# Designing an antibody Fv against a RelE-family toxin

The target is the RelE-family toxin component of a bacterial toxin-antitoxin system.

Target sequence: MIQSFGDRETERLSAREPVPSLDPRIARVALRKLRQIDAACRLEDLRIPPGNRLELLRVDRAGQYSIRINDQWRICFKWGDAGPEGVEIVDYH

Starting Fv, with the heavy chain (HC) and light chain (LC) each numbered sequentially: VH: QVQLQESGPGLVKPSETLSLTCTVSGFSIRDSSLHWVRQAPGKGLEWLGVINYSGRSKYNTPFTSRLTISVDTSKNQFSLKLSSVTAADTAVYYCARGKGFGLDHWGQGTLVTVSS VL: EIVLTQSPDFQSVTPKEKVTITCRASQSVREFLHWYQQKPDQSPKLLIKHASELVSGIPSRFSGSGSGTDFTLTINSLEAEDAATYYCQQGYSMPRTFGQGTKLEIK

Structure prediction before any mutation:
């Protein structure tokens, strides 16, 4: 279960509220991936499907993981003791 | 049009299990969480726990051994069971919808008295 | 667990006065702090979400401010119907927690 969000817009999307700054196609995929993160019991559950490309991040987001929405957009989070924390949709461009 | 309604016995004997149902309508439970909150007479609000659509739950620390929250999606019903009750569990019990913006809709509450 | 401490616990106020209620969190909750009003024998009602966003249908005399650990609810010109108990609640971390409440009475 998601413990916290990194920003209010990711929280809004998770609640199926409008996020005008986000392309509707990106929003749809992001919502599906947010549901996967919310349902995950262990970090390793997020390696499936393989298109998630679960990755440990480095440098400015060291200690965080990401799963991909597409080649540009990711969902970043920390895997804490109680589950996913600081869950945030990020533009990697 | 969003509605939540608590129901269950108003009187429960000590050491028994308190059992409540929250019936919901007017919104999709797929994208919402349901919270249980209680209020002892003359006291503040106490968060008990939350359940999401997939049936995953989180309980407040003092209740982890006694509390079960469950969902029946076919009936639009959420349930609370609190075992081994004492007089300290006497309270008004609320169910409330969480949709990422706090608890935006509440049931009207049901008083449960724990007494011999 | 994040503890929320409200101040004052109780206040007797005159109509038309400005009322300020504070909520202090033991750890940062960023902007994920919500305010509720509870009138006698009623369910709580969400007034303000995310520290400062007024809920639709709530009178504009209510406002909220703050981030991190220090938050304020303001009623700019108190009305008689504003006599109630007010609660802050953090939506940032599990478990969710409420402040102890601030009771407002009309003088």

All structures here are computed rather than measured, so read every effect on binding as a prediction.

## Step 1: HC D31M

Problem: Does HC D31M, in CDR-H1, seem likely to improve, impair or maintain binding?

Solution: It is predicted to impair binding severely. In the starting design, our first baseline, HC D31 rests against target R16 and forms salt bridges with target R16 and R35. With methionine, the model finds no reliable bound arrangement. A neutral side chain cannot pair with these arginines, which probably accounts for the loss. HC D31 stays.

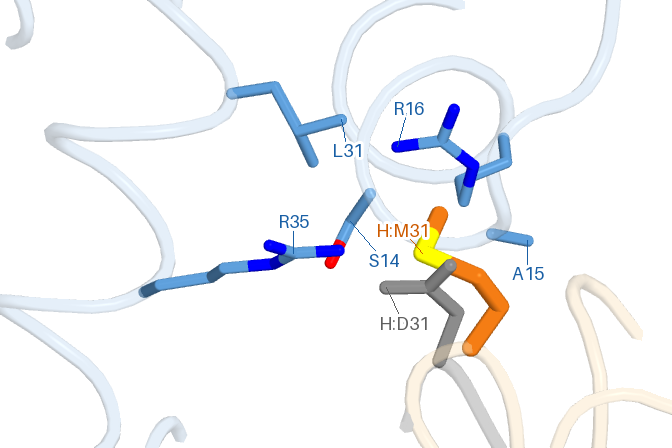
HC D31M laid onto the baseline pose near target R16 and R35, with the old side chain gray, the new one orange and target residues blue. Each close-up shows one of several predicted models, with close polar atoms joined by dashes; the text follows the consensus of the predictions, so the two can differ.

## Step 2: HC K99R

Problem: Is HC K99R, in CDR-H3, worth synthesizing if the goal is tighter binding?

Solution: Probably not, as predicted binding looks unchanged. HC K99 lies against target A15, and arginine keeps that contact while adding a hydrogen bond to the same residue's backbone. Nearby, LC K49 gains a salt bridge with target E17, and HC F101 trades contact with target R12 for packing and a backbone hydrogen bond with target E11. These changes bring no clear net benefit, so the baseline keeps lysine.

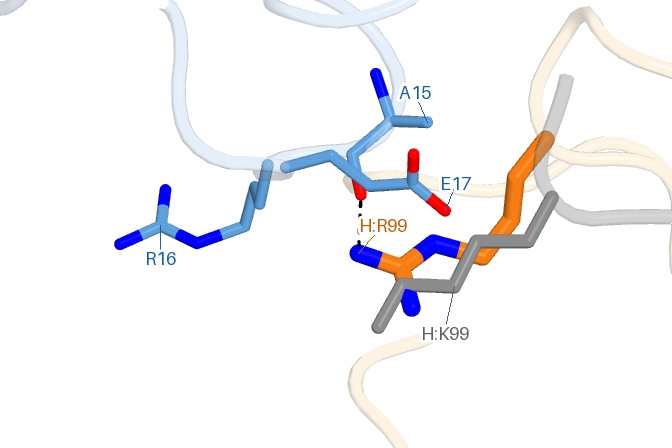
HC K99R beside target A15, R16 and E17.

## Step 3: HC K99M

Problem: Is the HC K99M variant a stronger or weaker binder than the baseline?

Solution: Weaker, by prediction. Lysine touches target A15, whereas the methionine variant cannot be placed with confidence. Methionine has a similar reach but no charge. Since arginine is tolerated, the likely requirement is a positive charge near target E17. The replacement is dropped.

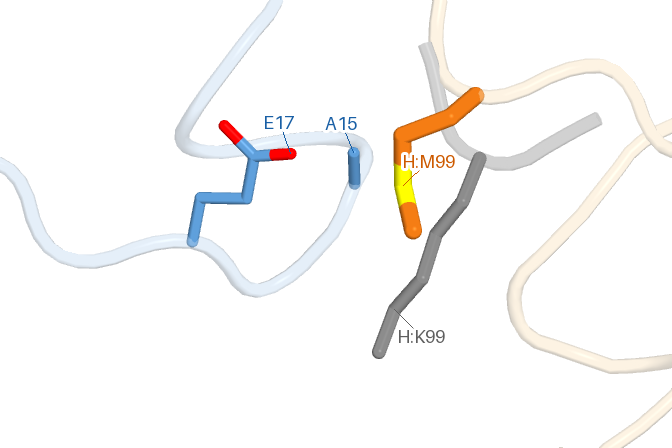
HC K99M with target A15 and E17.

## Step 4: HC N52T

Problem: Would ordering HC N52T, in CDR-H2, give a better binder than the baseline?

Solution: No, a far worse binder is expected. HC N52 sits against target M1 and hydrogen-bonds to target D38, and the threonine variant has no dependable pose. Threonine can also donate a hydrogen bond, but it is shorter and branches close to the backbone, so it may fail to reach the aspartate. Asparagine stays.

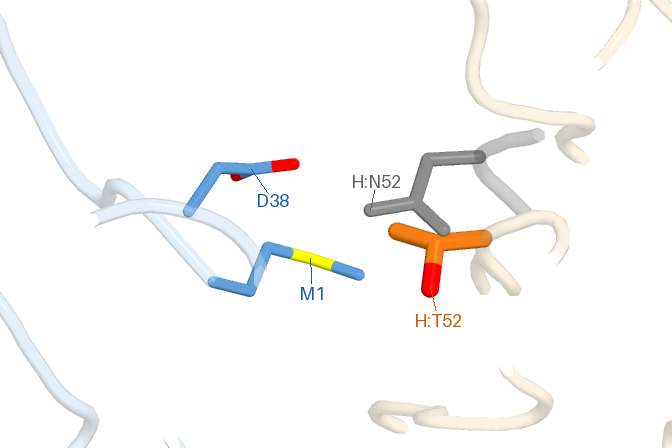
HC N52T near target M1 and D38.

## Step 5: HC S57T

Problem: If HC S57T, in CDR-H2, were the only difference from the baseline, would binding remain the same?

Solution: Yes, modelled binding stays about the same. Serine and threonine both only graze target M1, so the extra methyl group seems to matter little. Elsewhere, HC D31 loses its salt bridge with target R35, suggesting that this particular bridge is dispensable. The replacement is not carried forward.

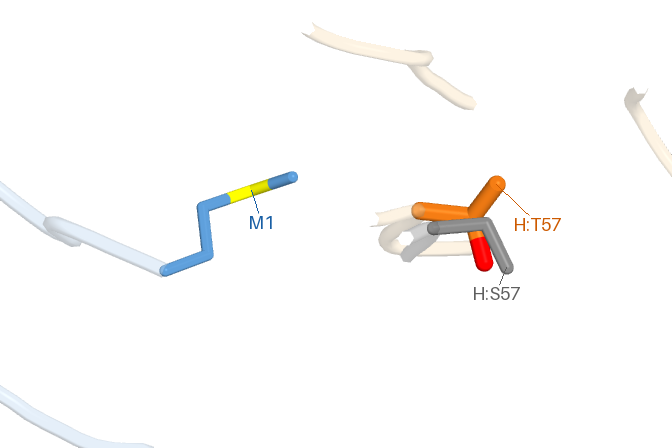
HC S57T next to target M1.

## Step 6: HC R56K

Problem: Would you classify HC R56K, in CDR-H2, as affinity-enhancing, affinity-reducing or neutral?

Solution: It is predicted to be neutral. HC R56 leans on target C41, and lysine touches both that residue and target M1. Both side chains are long, flexible and positive, which plausibly lets one stand in for the other. The baseline retains arginine.

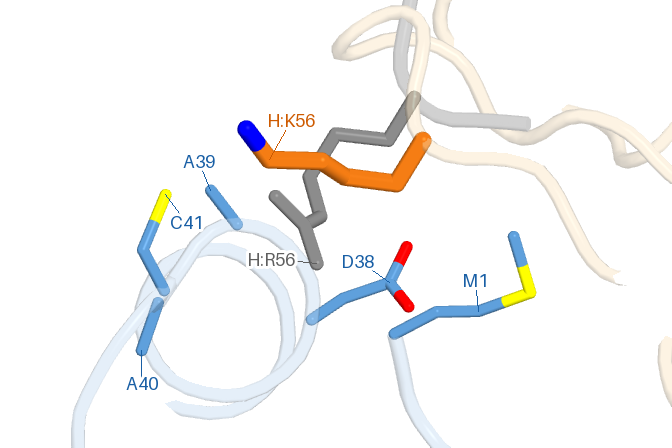
HC R56K with target M1 and the stretch from D38 to C41.

## Step 7: HC R56W

Problem: What is your estimate for HC R56W: does it improve, impair or maintain binding?

Solution: The prediction is a large impairment. Arginine contacts target C41, but with tryptophan no convincing complex emerges. Given that lysine is accepted, the trouble could be the rigid, bulky ring, the missing charge or both. HC R56 remains.

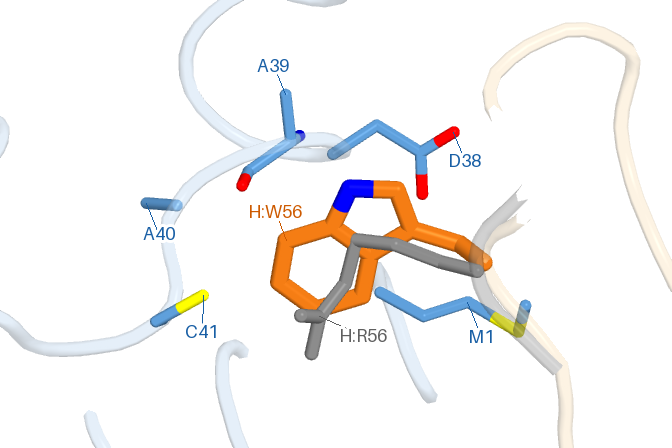
HC R56W laid onto the baseline pose beside target M1 and D38 to C41.

## Step 8: HC V50M

Problem: For tighter binding, is HC V50M, in CDR-H2, worth making?

Solution: Yes, it is likely worth it, because predicted binding improves. Valine and methionine both contact target M1, and the differences appear around them. HC K58 now reaches target M1 too, while HC F101 leaves target R12 and E17 to lie against target F5 and form a backbone hydrogen bond with target E11. The bridge from HC D31 to target R35 is lost.

A longer, more flexible side chain at HC position 50 may let the target's N-terminus settle more comfortably. HC V50M joins the baseline.

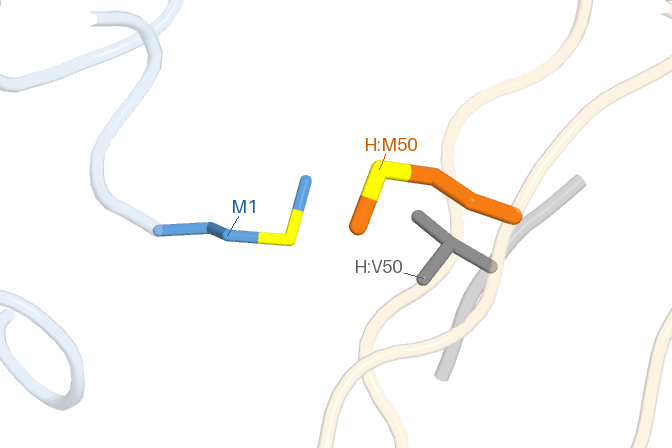
HC V50M beside target M1.

## Step 9: HC R56K

Problem: With HC M50 in place, is the HC R56K variant stronger or weaker than the baseline?

Solution: Neither, as it is computed to be about on par. Both side chains touch target M1 and A39. Arginine hydrogen-bonds to the backbone of target A39 and A40, and lysine to that of target D38 and A39.

Gains elsewhere include a hydrogen bond from HC S54 to target D38 and a salt bridge from HC K99 to target E17. However, HC F101 lets go of target F5 and E11, and LC R96 loses its bond to the backbone of target Q3. The changes appear to cancel, and arginine stays.

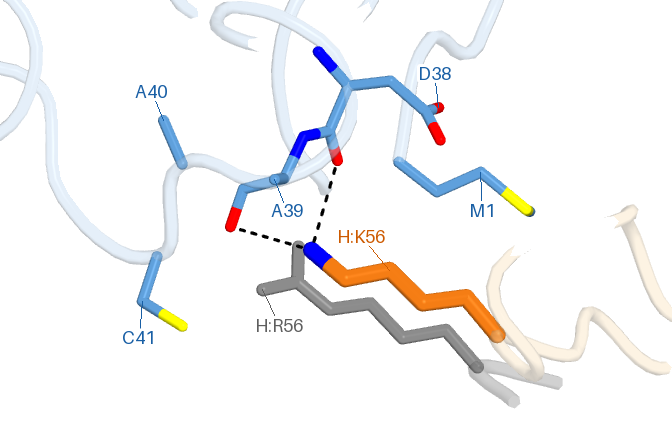
HC R56K near target M1, D38, A39 and A40.

## Step 10: LC F32Y

Problem: Would ordering LC F32Y, in CDR-L1, give you a better binder than you have now?

Solution: No, the model predicts a much worse one. LC F32 nestles against target F5, G6, D7, R8 and E11, and the tyrosine variant yields no trustworthy pose. Tyrosine adds only a hydroxyl, but so closely surrounded a ring may have neither room nor a hydrogen-bond partner for it. Phenylalanine is kept.

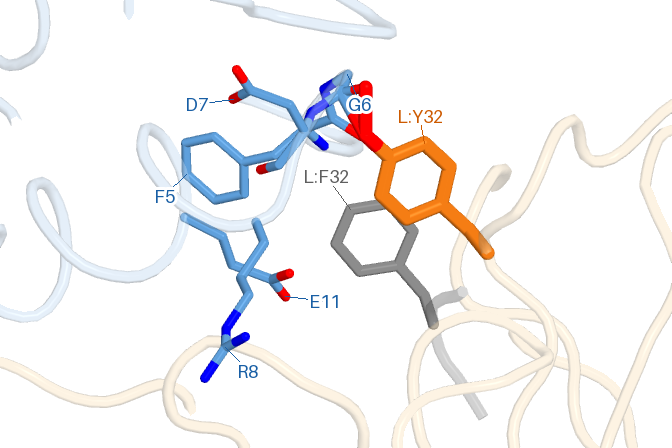
LC F32Y among target F5, G6, D7, R8 and E11.

## Step 11: HC M50Q

Problem: If HC M50Q were the sole change to the baseline, would binding stay the same?

Solution: No, it is predicted to increase greatly. Glutamine rests on target M1, as methionine does. Around it, HC N52 gains a hydrogen bond to the backbone of target I2, the backbone of HC R30 bonds to target R35, and HC D31 recovers its salt bridge with that arginine. HC F101 loses its bond to target E11, while target R8 loses its backbone bond with LC E31 and its contact with LC F32.

Glutamine is slender like methionine but has a polar tip, which may suit the surroundings of the target's N-terminus. It shows no hydrogen bond of its own to the target, so its direct contacts do not explain the size of the gain. HC Q50 becomes part of the baseline.

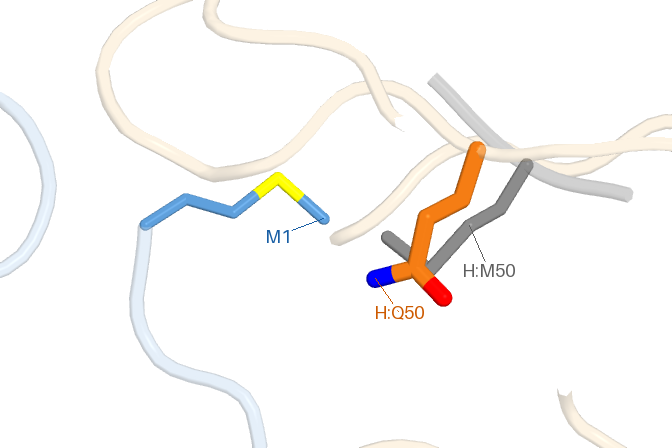
HC M50Q next to target M1.

## Step 12: HC N52D

Problem: Is HC N52D best classed as affinity-enhancing, affinity-reducing or neutral?

Solution: Strongly affinity-reducing, according to the model. HC N52 now touches target M1 and D38 and hydrogen-bonds to target D38 and the backbone of target I2. The aspartate variant has no reliable placement. Aspartate keeps the shape but replaces a hydrogen-bond donor with a negative charge, which probably repels target D38. As threonine also fares badly, the amide itself seems important, and it stays.

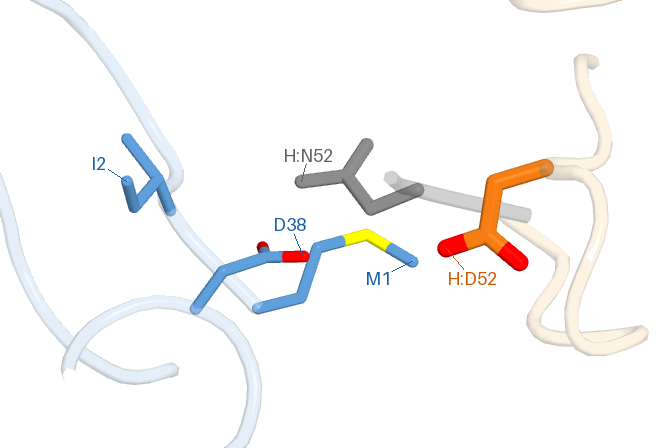
HC N52D with target M1, I2 and D38.

## Step 13: HC Q50W

Problem: Would you expect HC Q50W to improve, impair or maintain binding?

Solution: It is expected to impair binding sharply. Tryptophan still contacts target M1, but the links from HC R30 and HC D31 to target R35 disappear, as does the bond from HC N52 to target I2. New contacts from HC K58 to target Q3 and from LC E31 to the backbone of target R8 do not compensate. The large ring may push the target out of the fit that glutamine allows. HC Q50 is retained.

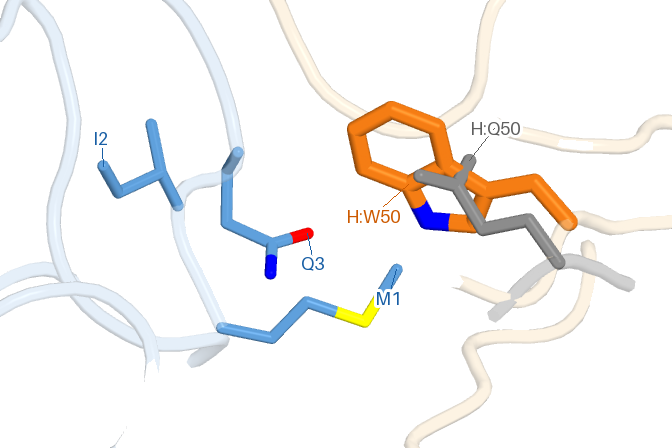
HC Q50W beside target M1, I2 and Q3.

## Step 14: HC G100F

Problem: Is HC G100F, in CDR-H3, worth synthesizing in pursuit of tighter binding?

Solution: No, it is predicted to bind worse. Glycine only brushes target E11, and phenylalanine makes fuller contact with it. However, HC Y53 and LC F32 both lose touch with target F5, and the backbone of HC R30 loses its bond to target R35. An aromatic ring against a glutamate is probably a poor exchange for that packing, and the loop may also need glycine's flexibility. The baseline is unchanged.

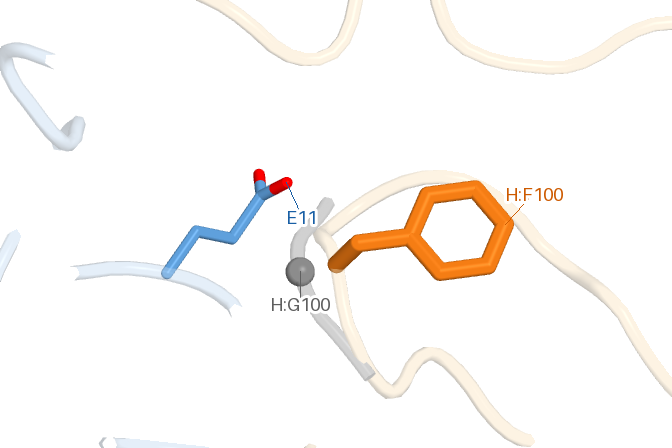
HC G100F near target E11.

## Step 15: LC H50A

Problem: Does LC H50A, in CDR-L2, make a stronger or weaker binder than the baseline?

Solution: A far weaker one is predicted. LC H50 lies along target R8 and hydrogen-bonds to target E11, and with alanine the model cannot settle on a pose. A methyl group offers neither the ring's surface nor its hydrogen bond, so either loss could be responsible. Histidine stays.

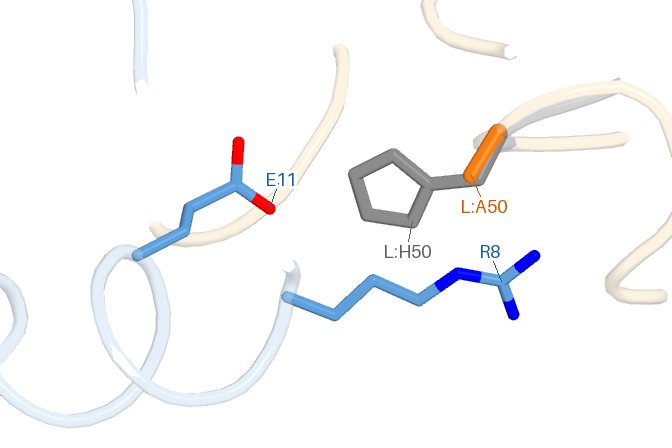
LC H50A laid onto the baseline pose by target R8 and E11.

## The resulting design

The best design comes from step 11 and is predicted to bind far better than the start. Its only difference is HC V50Q, reached by way of methionine.

Final sequence: VH: QVQLQESGPGLVKPSETLSLTCTVSGFSIRDSSLHWVRQAPGKGLEWLGQINYSGRSKYNTPFTSRLTISVDTSKNQFSLKLSSVTAADTAVYYCARGKGFGLDHWGQGTLVTVSS VL: EIVLTQSPDFQSVTPKEKVTITCRASQSVREFLHWYQQKPDQSPKLLIKHASELVSGIPSRFSGSGSGTDFTLTINSLEAEDAATYYCQQGYSMPRTFGQGTKLEIK

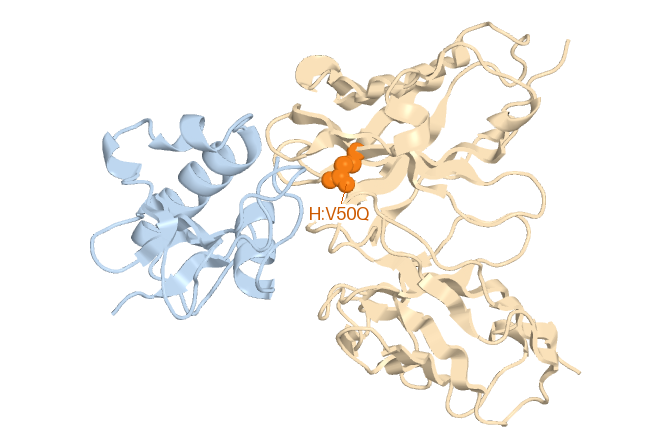
The final complex, with the target pale blue, the binder pale orange and the HC V50Q side chain as orange spheres.

## What does this target want from a binder?

At the target's N-terminus, the predictions favor a slender, flexible side chain at HC position 50. Glutamine does best, methionine beats valine, and tryptophan falls far below glutamine. Beside it, they favor asparagine at HC position 52, linking target I2 and D38, over either threonine or aspartate.

They also favor keeping the surrounding charges: HC D31 facing target R16 and R35, lysine or arginine at HC position 99 near target A15 and E17, and either of those at HC position 56 near target A39 and C41. Methionine at HC position 31 or 99 and tryptophan at HC position 56 are best avoided, while HC position 57 accepts serine or threonine.

Around target F5, the modelled interface uses the aromatic rings of HC Y53, HC F101 and LC F32, though only the last is tested by replacement. Here the predictions favor phenylalanine over tyrosine at LC position 32, glycine over phenylalanine at HC position 100, and keeping LC H50 against target R8 and E11.